# Editing a minibinder against methyltransferase-like 26

The target was methyltransferase-like 26 from Palaemonidae.

Target sequence: MSEAKIVVEAAEKNKDPIFKVLEKVIPEKFGGDASLSALEISSGSGQHAVYFAERFPKITFQPSDVEEKYIASIKEYISGAKLQNVKEPIVIDVSKPTSEWATTVAEKSLDVIININMIHITPYNCTEGLFAAAGKLLRAGGIMATYGPYAIHGEITPESNVSFNESLKSQNAEWGLRDIDDLEKEAKKNGLTFDAMFDMPANNKTLIWVRSDSE

Starting binder, 92 residues: EIDLDDYEPDVTVKDNTLTVAVKDKKAGRAYLVRVNKELYMQLQVDIDAEDTDDGYEFSLTMLDEDDVDSDLKKIKKIFSDKGLDFEYEDLN

Folding the sequences together gives this model.
């Protein structure tokens, strides 16, 4: 195992369930034969990027992260996979406006944005930045998928998610499960609508957001 | 802050599930809060938790059935690193 290659057990657990949602949603939104462009924000280790790229050969994936250790790990996964549809990772600090990113991503150039396990373990300004980026970078009808645990209508369920939220806040007071109602408000500010919620293992959800034509 | 050394959990294993029961709701919840992030990050386990009539119970379901013995050792280490050593009763 390369010293730079990071293995996250949570990513091994959730990669196929998340793929199954994307495999359902993407053809429904774009047709089964479309060549698409996808950006993953906060790719972490890179395990999802190569897993999805292998299974979606007509989608070109752009992984990203802000930390050098994760950028190095992503590069190792790409090198090992020998895939033609995964770009080299770029550095993105999603808390910053897209105009301040070190690498330019063209407005309205993306079909899909993927974000996995970031929202609850970052300060809320990263969530604000994520929705702002989605609003600027997705084309009309493009989608964002956000995976993680969430609160719903002011409630965190089940008890294990309540415990997880408390565990997160004990490590950083700015972390915690976000309420879908608040995320929907953030989406509306940025021309996105809440399209679907999929139940996932481990009491997580995959949320689908669609960029509207009128925005 | 609760001193968890005052509460001795009843820990059992059956098949691929480790269950922790504590006869105090606040102490039991504190047990899980102390380890929950590490369990989620380091292991392929599902966590279920609930208040009980006289306490709190949570279970860890080890999703890779071929690695149950290895995962049990990792669970013990995660708990031990947080100051929560335990012994368990195997119910199989």
């Amino acid at each position: 195992m390369s010293e730079a290659k990071i293995v996250v057990e949570a990513a091994e657990k959730n990669k196929d369930p998340i793929f199954k949602v994307l495999e359902k949603v993407i053809p429904e939104k774009f047709g089964g034969d479309a060549s698409l462009s996808a950006l993953e924000i906060s790719s972490g280790s890179g395990q999802h990027a190569v897993y999805f790229a292998e299974r979606f050969p007509k989608i070109t994936f752009q992984p990203s992260d802000v930390e050098e250790k994760y950028i190095a790990s992503i590069k190792e996964y790409i090198s090992g996979a020998k895939l033609q549809n995964v770009k080299e990772p770029i550095v993105i600090d999603v808390s910053k406006p897209t105009s301040e990113w070190a690498t330019t991503v063209a407005e309205k150039s993306l079909d899909v944005i993927i974000n996995i396990n970031m929202i609850h373990i970052t300060p809320y300004n990263c969530t604000e930045g994520l929705f702002a980026a989605a609003g600027k970078l997705l084309r009309a009808g493009g989608i964002m998928a956000t995976y993680g645990p969430y609160a719903i209508h002011g409630e965190i369920t089940p008890e294990s998610n309540v415990s997880f939220n408390e565990s997160l806040k004990s490590q950083n007071a700015e972390w915690g499960l976000r309420d879908i109602d608040d995320l929907e408000k953030e989406a509306k500010k940025n021309g996105l609508t809440f399209d679907a919620m999929f139940d996932m293992p481990a009491n997580n959800k995959t949320l689908i957001w669609v960029r509207s034509d009128s925005e | 802050e609760i001193d968890l050394d005052d509460y001795e959990p009843d820990v059992t294993v059956k098949d691929n599930t480790l269950t922790v029961a504590v006869k105090d709701k606040k102490a039991g919840r504190a047990y899980l809060v102390r380890v929950n992030k590490e369990l989620y990050m380091q292991l392929q386990v599902d966590i279920d938790a609930e208040d009980t009539d006289d306490g709190y119970e949570f279970s860890l379901t080890m999703l890779d059935e071929d690695d149950v013995d290895s995962d049990l050792k990792k669970i013990k280490k995660i708990f031990s690193d947080k100051g929560l050593d335990f012994e368990y009763e195997d119910l199989n």

All structures and outcomes here were computed, and none was confirmed by experiment.

## The first helix and third strand

The first mutant, Leu32→Phe + Ile47→Val + Leu63→Ile, was predicted to bind far more weakly than the starting design, our initial baseline. Helix residue Leu32 had rested against target Ser163, strand residue Ile47 against target Ser160, and loop residue Leu63 against target Lys13. The mutant had no reliable placement, and the loss could not be traced to one edit.

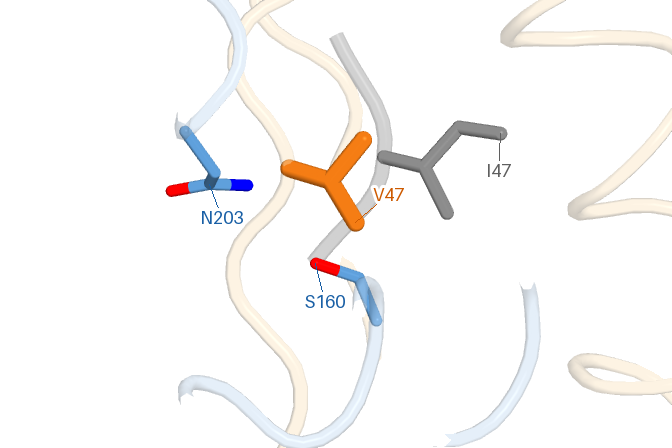
Ile47→Val near target Ser160 and Asn203, with the old side chain gray, the new one orange and target residues blue. Dashes in these pictures mark polar contacts in a single prediction; the discussion ignores those that don't recur across predictions.

Next came Lys37→Pro + Gln44→Met + Leu63→Ile, which diminished predicted binding and left the docking uncertain. Lys37 had hydrogen-bonded to target Ser167 and Gln171, and Gln44 to target Glu9. Proline tends to disrupt helices and methionine is a poor hydrogen-bond partner, so either could have contributed, as could Ile63.

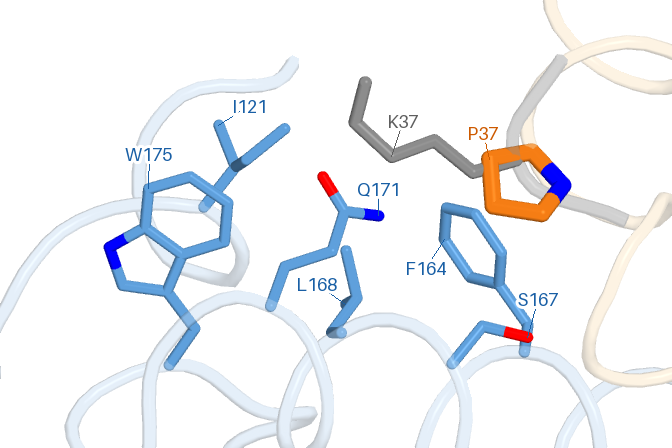
Lys37→Pro near target Phe164, Ser167, Leu168 and Gln171.

With Ile47→Ser alone, the design was modelled as a far inferior binder, with no settled position on the target. Ile47 had touched target Ser160 and formed a backbone hydrogen bond to it. Serine offers the same backbone groups, so isoleucine's greasy, branched side chain may have been supporting the strand or the contact.

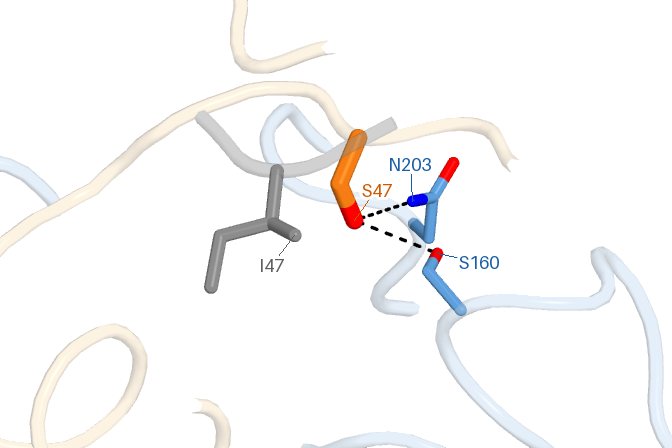
Ile47→Ser beside target Ser160 and Asn203.

## The middle of the first helix

Asn36→Trp hurt predicted binding. Asn36 had hydrogen-bonded to target Ser163 and the backbone of Ser160 while lying against Phe164. Tryptophan gave no trustworthy complex, perhaps because its double ring was too bulky for this polar spot.

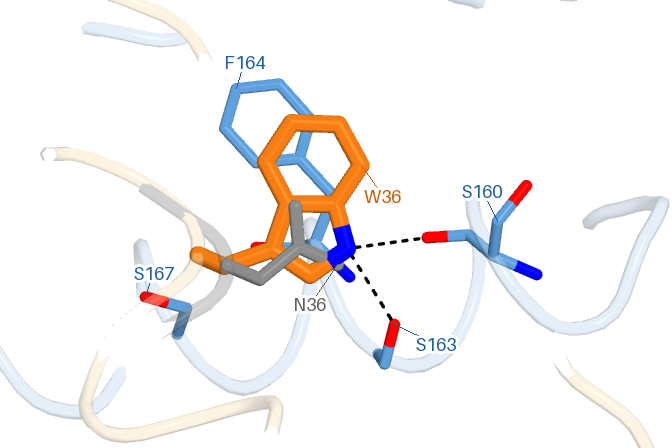
Asn36→Trp among target Ser160, Ser163, Phe164 and Ser167.

The Asn36→His mutant was predicted to bind far more tightly and became the baseline. Histidine kept the hydrogen bond to target Ser163, traded the one to Ser160 for one to the Phe164 backbone, and nestled against all three. Its compact polar ring seems to have added contact without sacrificing hydrogen bonding. Elsewhere, binder Arg29 gained a salt bridge to target Glu166 and binder Lys37 reached target Ile121 and Trp175, while binder Ile47 lost its packing against target Ser160.

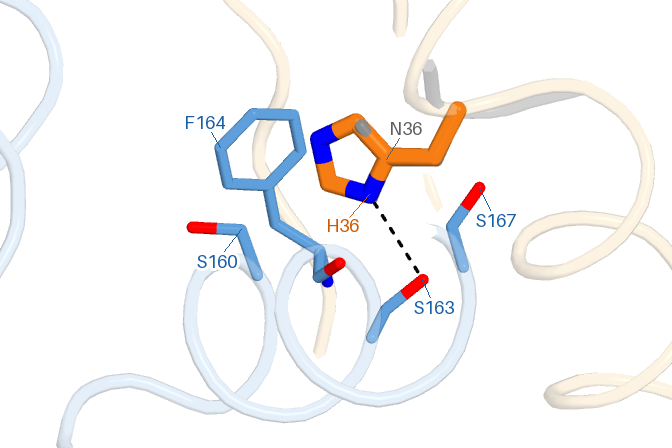
Asn36→His among target Ser160, Ser163, Phe164 and Ser167.

One residue along, Lys37→Asn reduced the computed affinity. Lysine had stretched across target Ile121, Leu168, Gln171 and Trp175, whereas asparagine touched only Phe164. Hydrogen bonds to target Ser167 and Gln171 vanished, including one from binder Glu38. Asparagine was probably too short and polar for this largely hydrophobic pocket.

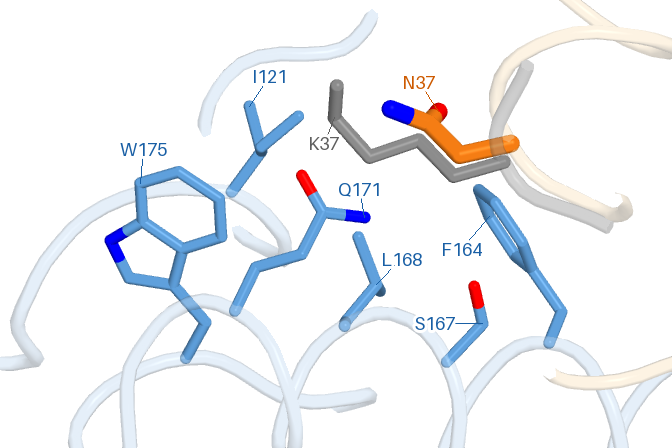
Lys37→Asn near target Ile121, Leu168, Gln171 and Trp175.

Installing Lys37→Phe gave a better predicted binder, which took over as the baseline. Phenylalanine kept lysine's pocket contacts and its backbone hydrogen bond to target Ser167, although neither it nor binder Glu38 now hydrogen-bonded to target Gln171. The pocket apparently valued nonpolar surface more than those bonds or a positive charge.

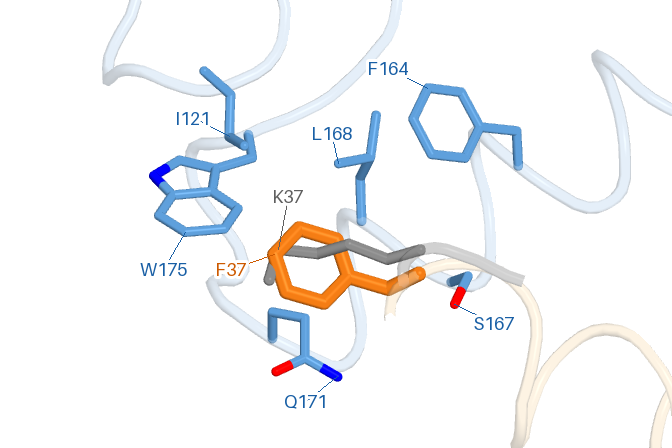
Lys37→Phe near target Ile121, Leu168, Gln171 and Trp175.

Phe37→His + Met41→Phe + Ala49→Arg was very damaging to predicted binding. The edits made the pocket's ring more polar, stiffened a helix residue that had grazed target Glu9, and put a long side chain where alanine had sat against target Glu159 and Ser160. With no dependable structure, their effects could not be separated.

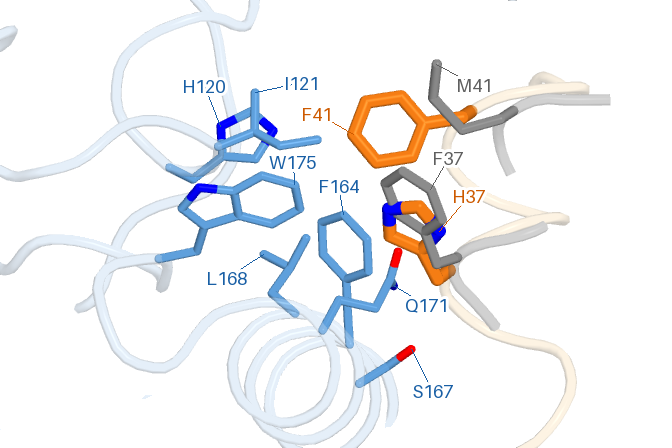
Phe37→His + Met41→Phe near target His120, Ile121, Leu168 and Trp175.

Against the baseline, Phe37→Pro was expected to bind far more weakly. Proline touched only target Phe164 and Ser167, leaving the pocket and losing the backbone hydrogen bond. Binder Tyr40 and Met41 found new contacts at target Asn117 and Ala10, suggesting a shifted helix, but these did not compensate.

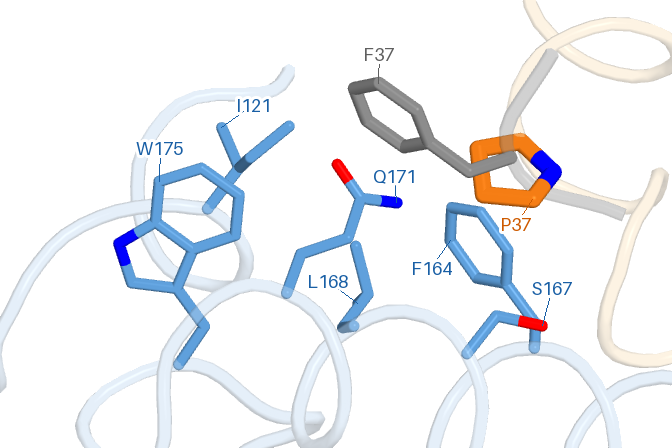
Phe37→Pro near target Phe164, Ser167, Leu168 and Trp175.

With His36→Asp + Phe37→Asp + Gln44→Asp, modelled binding fell sharply and the binder's position became unclear. Negative charges replaced the ring beside target Ser163, the ring in the hydrophobic pocket and the hydrogen-bond partner of target Glu9. Burying charge and repelling that glutamate were both plausible costs.

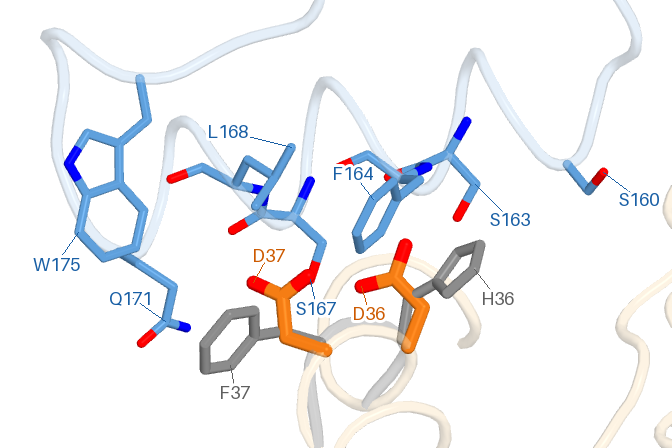
His36→Asp + Phe37→Asp, laid onto the earlier design's pose, near target Ser163, Phe164, Leu168 and Trp175.

## Around target Glu159

Tyr56→Ser, on the fourth strand, made a poorer binder in the prediction. Tyrosine had both leaned on target Glu159 and hydrogen-bonded to it. Serine, presumably too short, made no lasting contact, and binder Ala49 lost touch with target Ser160.

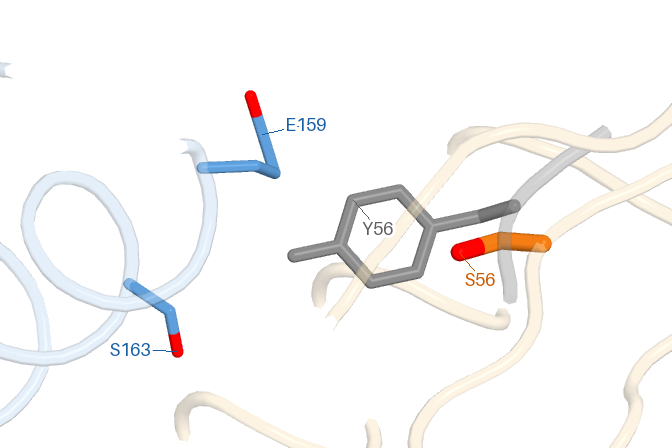
Tyr56→Ser near target Glu159 and Ser163.

Tyr56→Lys hurt predicted binding badly. Lysine formed a salt bridge with target Glu159 but lacked tyrosine's packing, and binder Ala49 again parted from target Ser160. The ring seems to have mattered more than an opposite charge, though the contacts do not explain why lysine fared worse than serine.

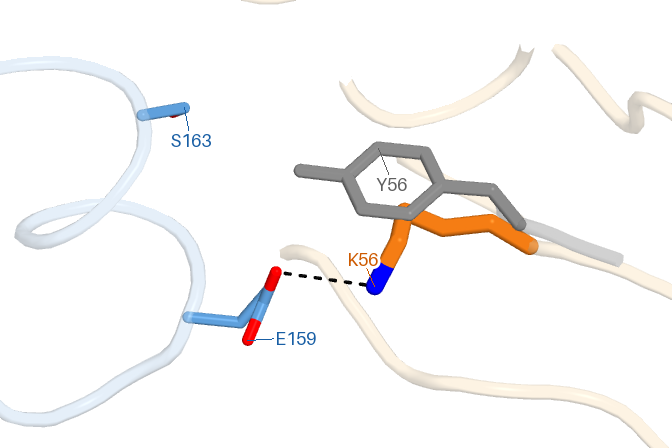
Tyr56→Lys near target Glu159 and Ser163.

## Along the helix and its neighboring strands and loop

The Val33→Thr + Ile47→Tyr + Glu50→Leu mutant was computed to bind more weakly than the baseline. Helix residue Thr33 added hydrogen bonds to target Ser163 and Glu166. However, Tyr47 lost the backbone bond to target Ser160 and only brushed it and Asn203, while binder Gln44 lost its bond to target Glu9. Residue 50 skimmed target Glu159 both before and after. Extra hydrogen bonds at one spot did not ensure a better design.

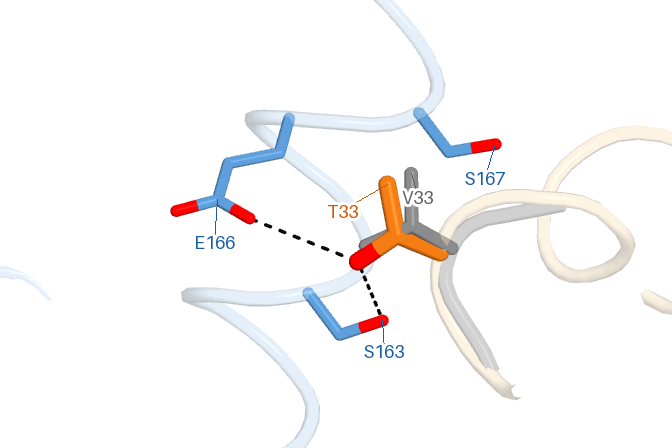
Val33→Thr beside target Ser163, Glu166 and Ser167.

Tyr31→Arg + Tyr40→Val + Gln44→Tyr enhanced predicted binding, and all three edits entered the baseline. Residue 31 had no persistent target contact in either form, and Val40 kept tyrosine's contact with target Phe164. Tyr44 gave up glutamine's hydrogen bond to target Glu9 but lay against both Glu9 and Lys13, while binder Ile47 lost its backbone bond to target Ser160. The broader contact at 44 may have helped, but no mutant isolated it.

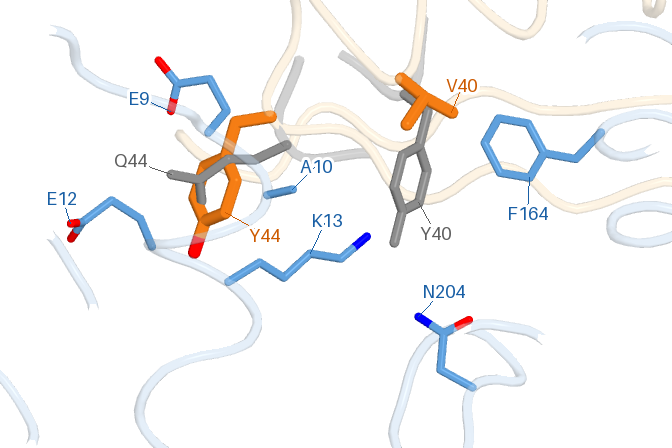
Gln44→Tyr + Tyr40→Val near target Glu9, Lys13 and Phe164.

With Arg29→Asn + Leu32→Ser + Tyr56→His, the design was predicted to be a much poorer binder and could not be placed reliably. Arg29 had formed salt bridges to target Glu159 and Glu166, Leu32 had covered target Ser163, and Tyr56 had held target Glu159. Removing the charge and shrinking all three side chains probably eroded this patch.

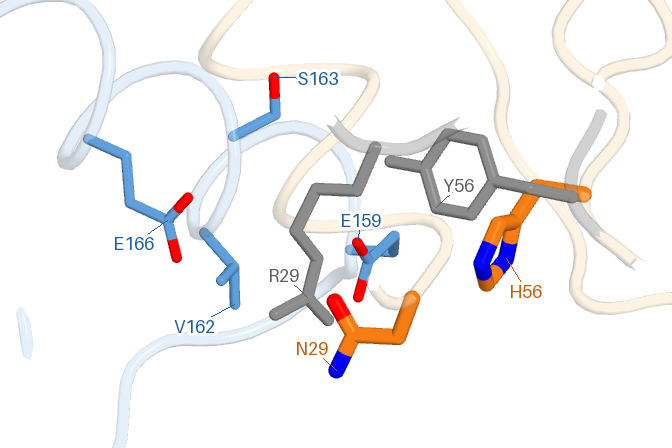
Arg29→Asn + Tyr56→His, laid onto the earlier design's pose, near target Glu159, Ser163 and Glu166.

Phe37→Ile + Tyr44→Ile + Tyr56→Arg greatly weakened modelled binding and left the complex uncertain. It removed the aromatic rings from the hydrophobic pocket, the target's Glu9 and Lys13 patch, and the site beside target Glu159. Arg56 echoed the earlier lysine edit, but the three changes could not be judged separately.

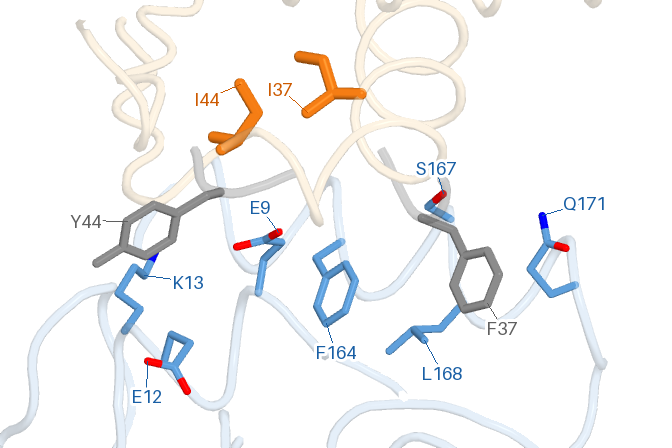
Phe37→Ile + Tyr44→Ile, laid onto the earlier design's pose, near target Glu9, Lys13, Leu168 and Gln171.

## The whole interface

The best design carried Tyr31→Arg + Asn36→His + Lys37→Phe + Tyr40→Val + Gln44→Tyr. It was predicted to bind far better than the start, with a confidently modelled interface.

Final sequence: EIDLDDYEPDVTVKDNTLTVAVKDKKAGRARLVRVHFELVMQLYVDIDAEDTDDGYEFSLTMLDEDDVDSDLKKIKKIFSDKGLDFEYEDLN

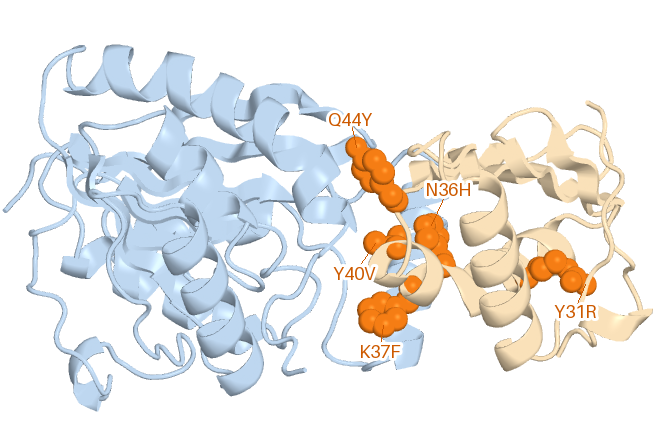
The final complex, with the target pale blue, the binder pale orange and side chains that differ from the start as orange spheres.

The predictions favored a binder helix laid along the target helix that runs through Ser163 and Ser167. Binder position 36 did best with histidine, a compact ring able to hydrogen-bond to target Ser163 and Phe164. Position 37 did best with phenylalanine, a nonpolar ring reaching target Ile121, Leu168, Gln171 and Trp175. On the strand, position 56 favored tyrosine, which combined packing with a hydrogen bond to target Glu159.

Support was less direct for binder Arg29 between target Glu159 and Glu166, nonpolar Leu32, Val33 and Val40 along the target helix, and Tyr44 against target Glu9 and Lys13, since none was tested alone. The predictions argued against tryptophan at binder position 36, asparagine or proline at 37, serine at 47, and trading the ring at 56 for serine or lysine, even when that bought a salt bridge.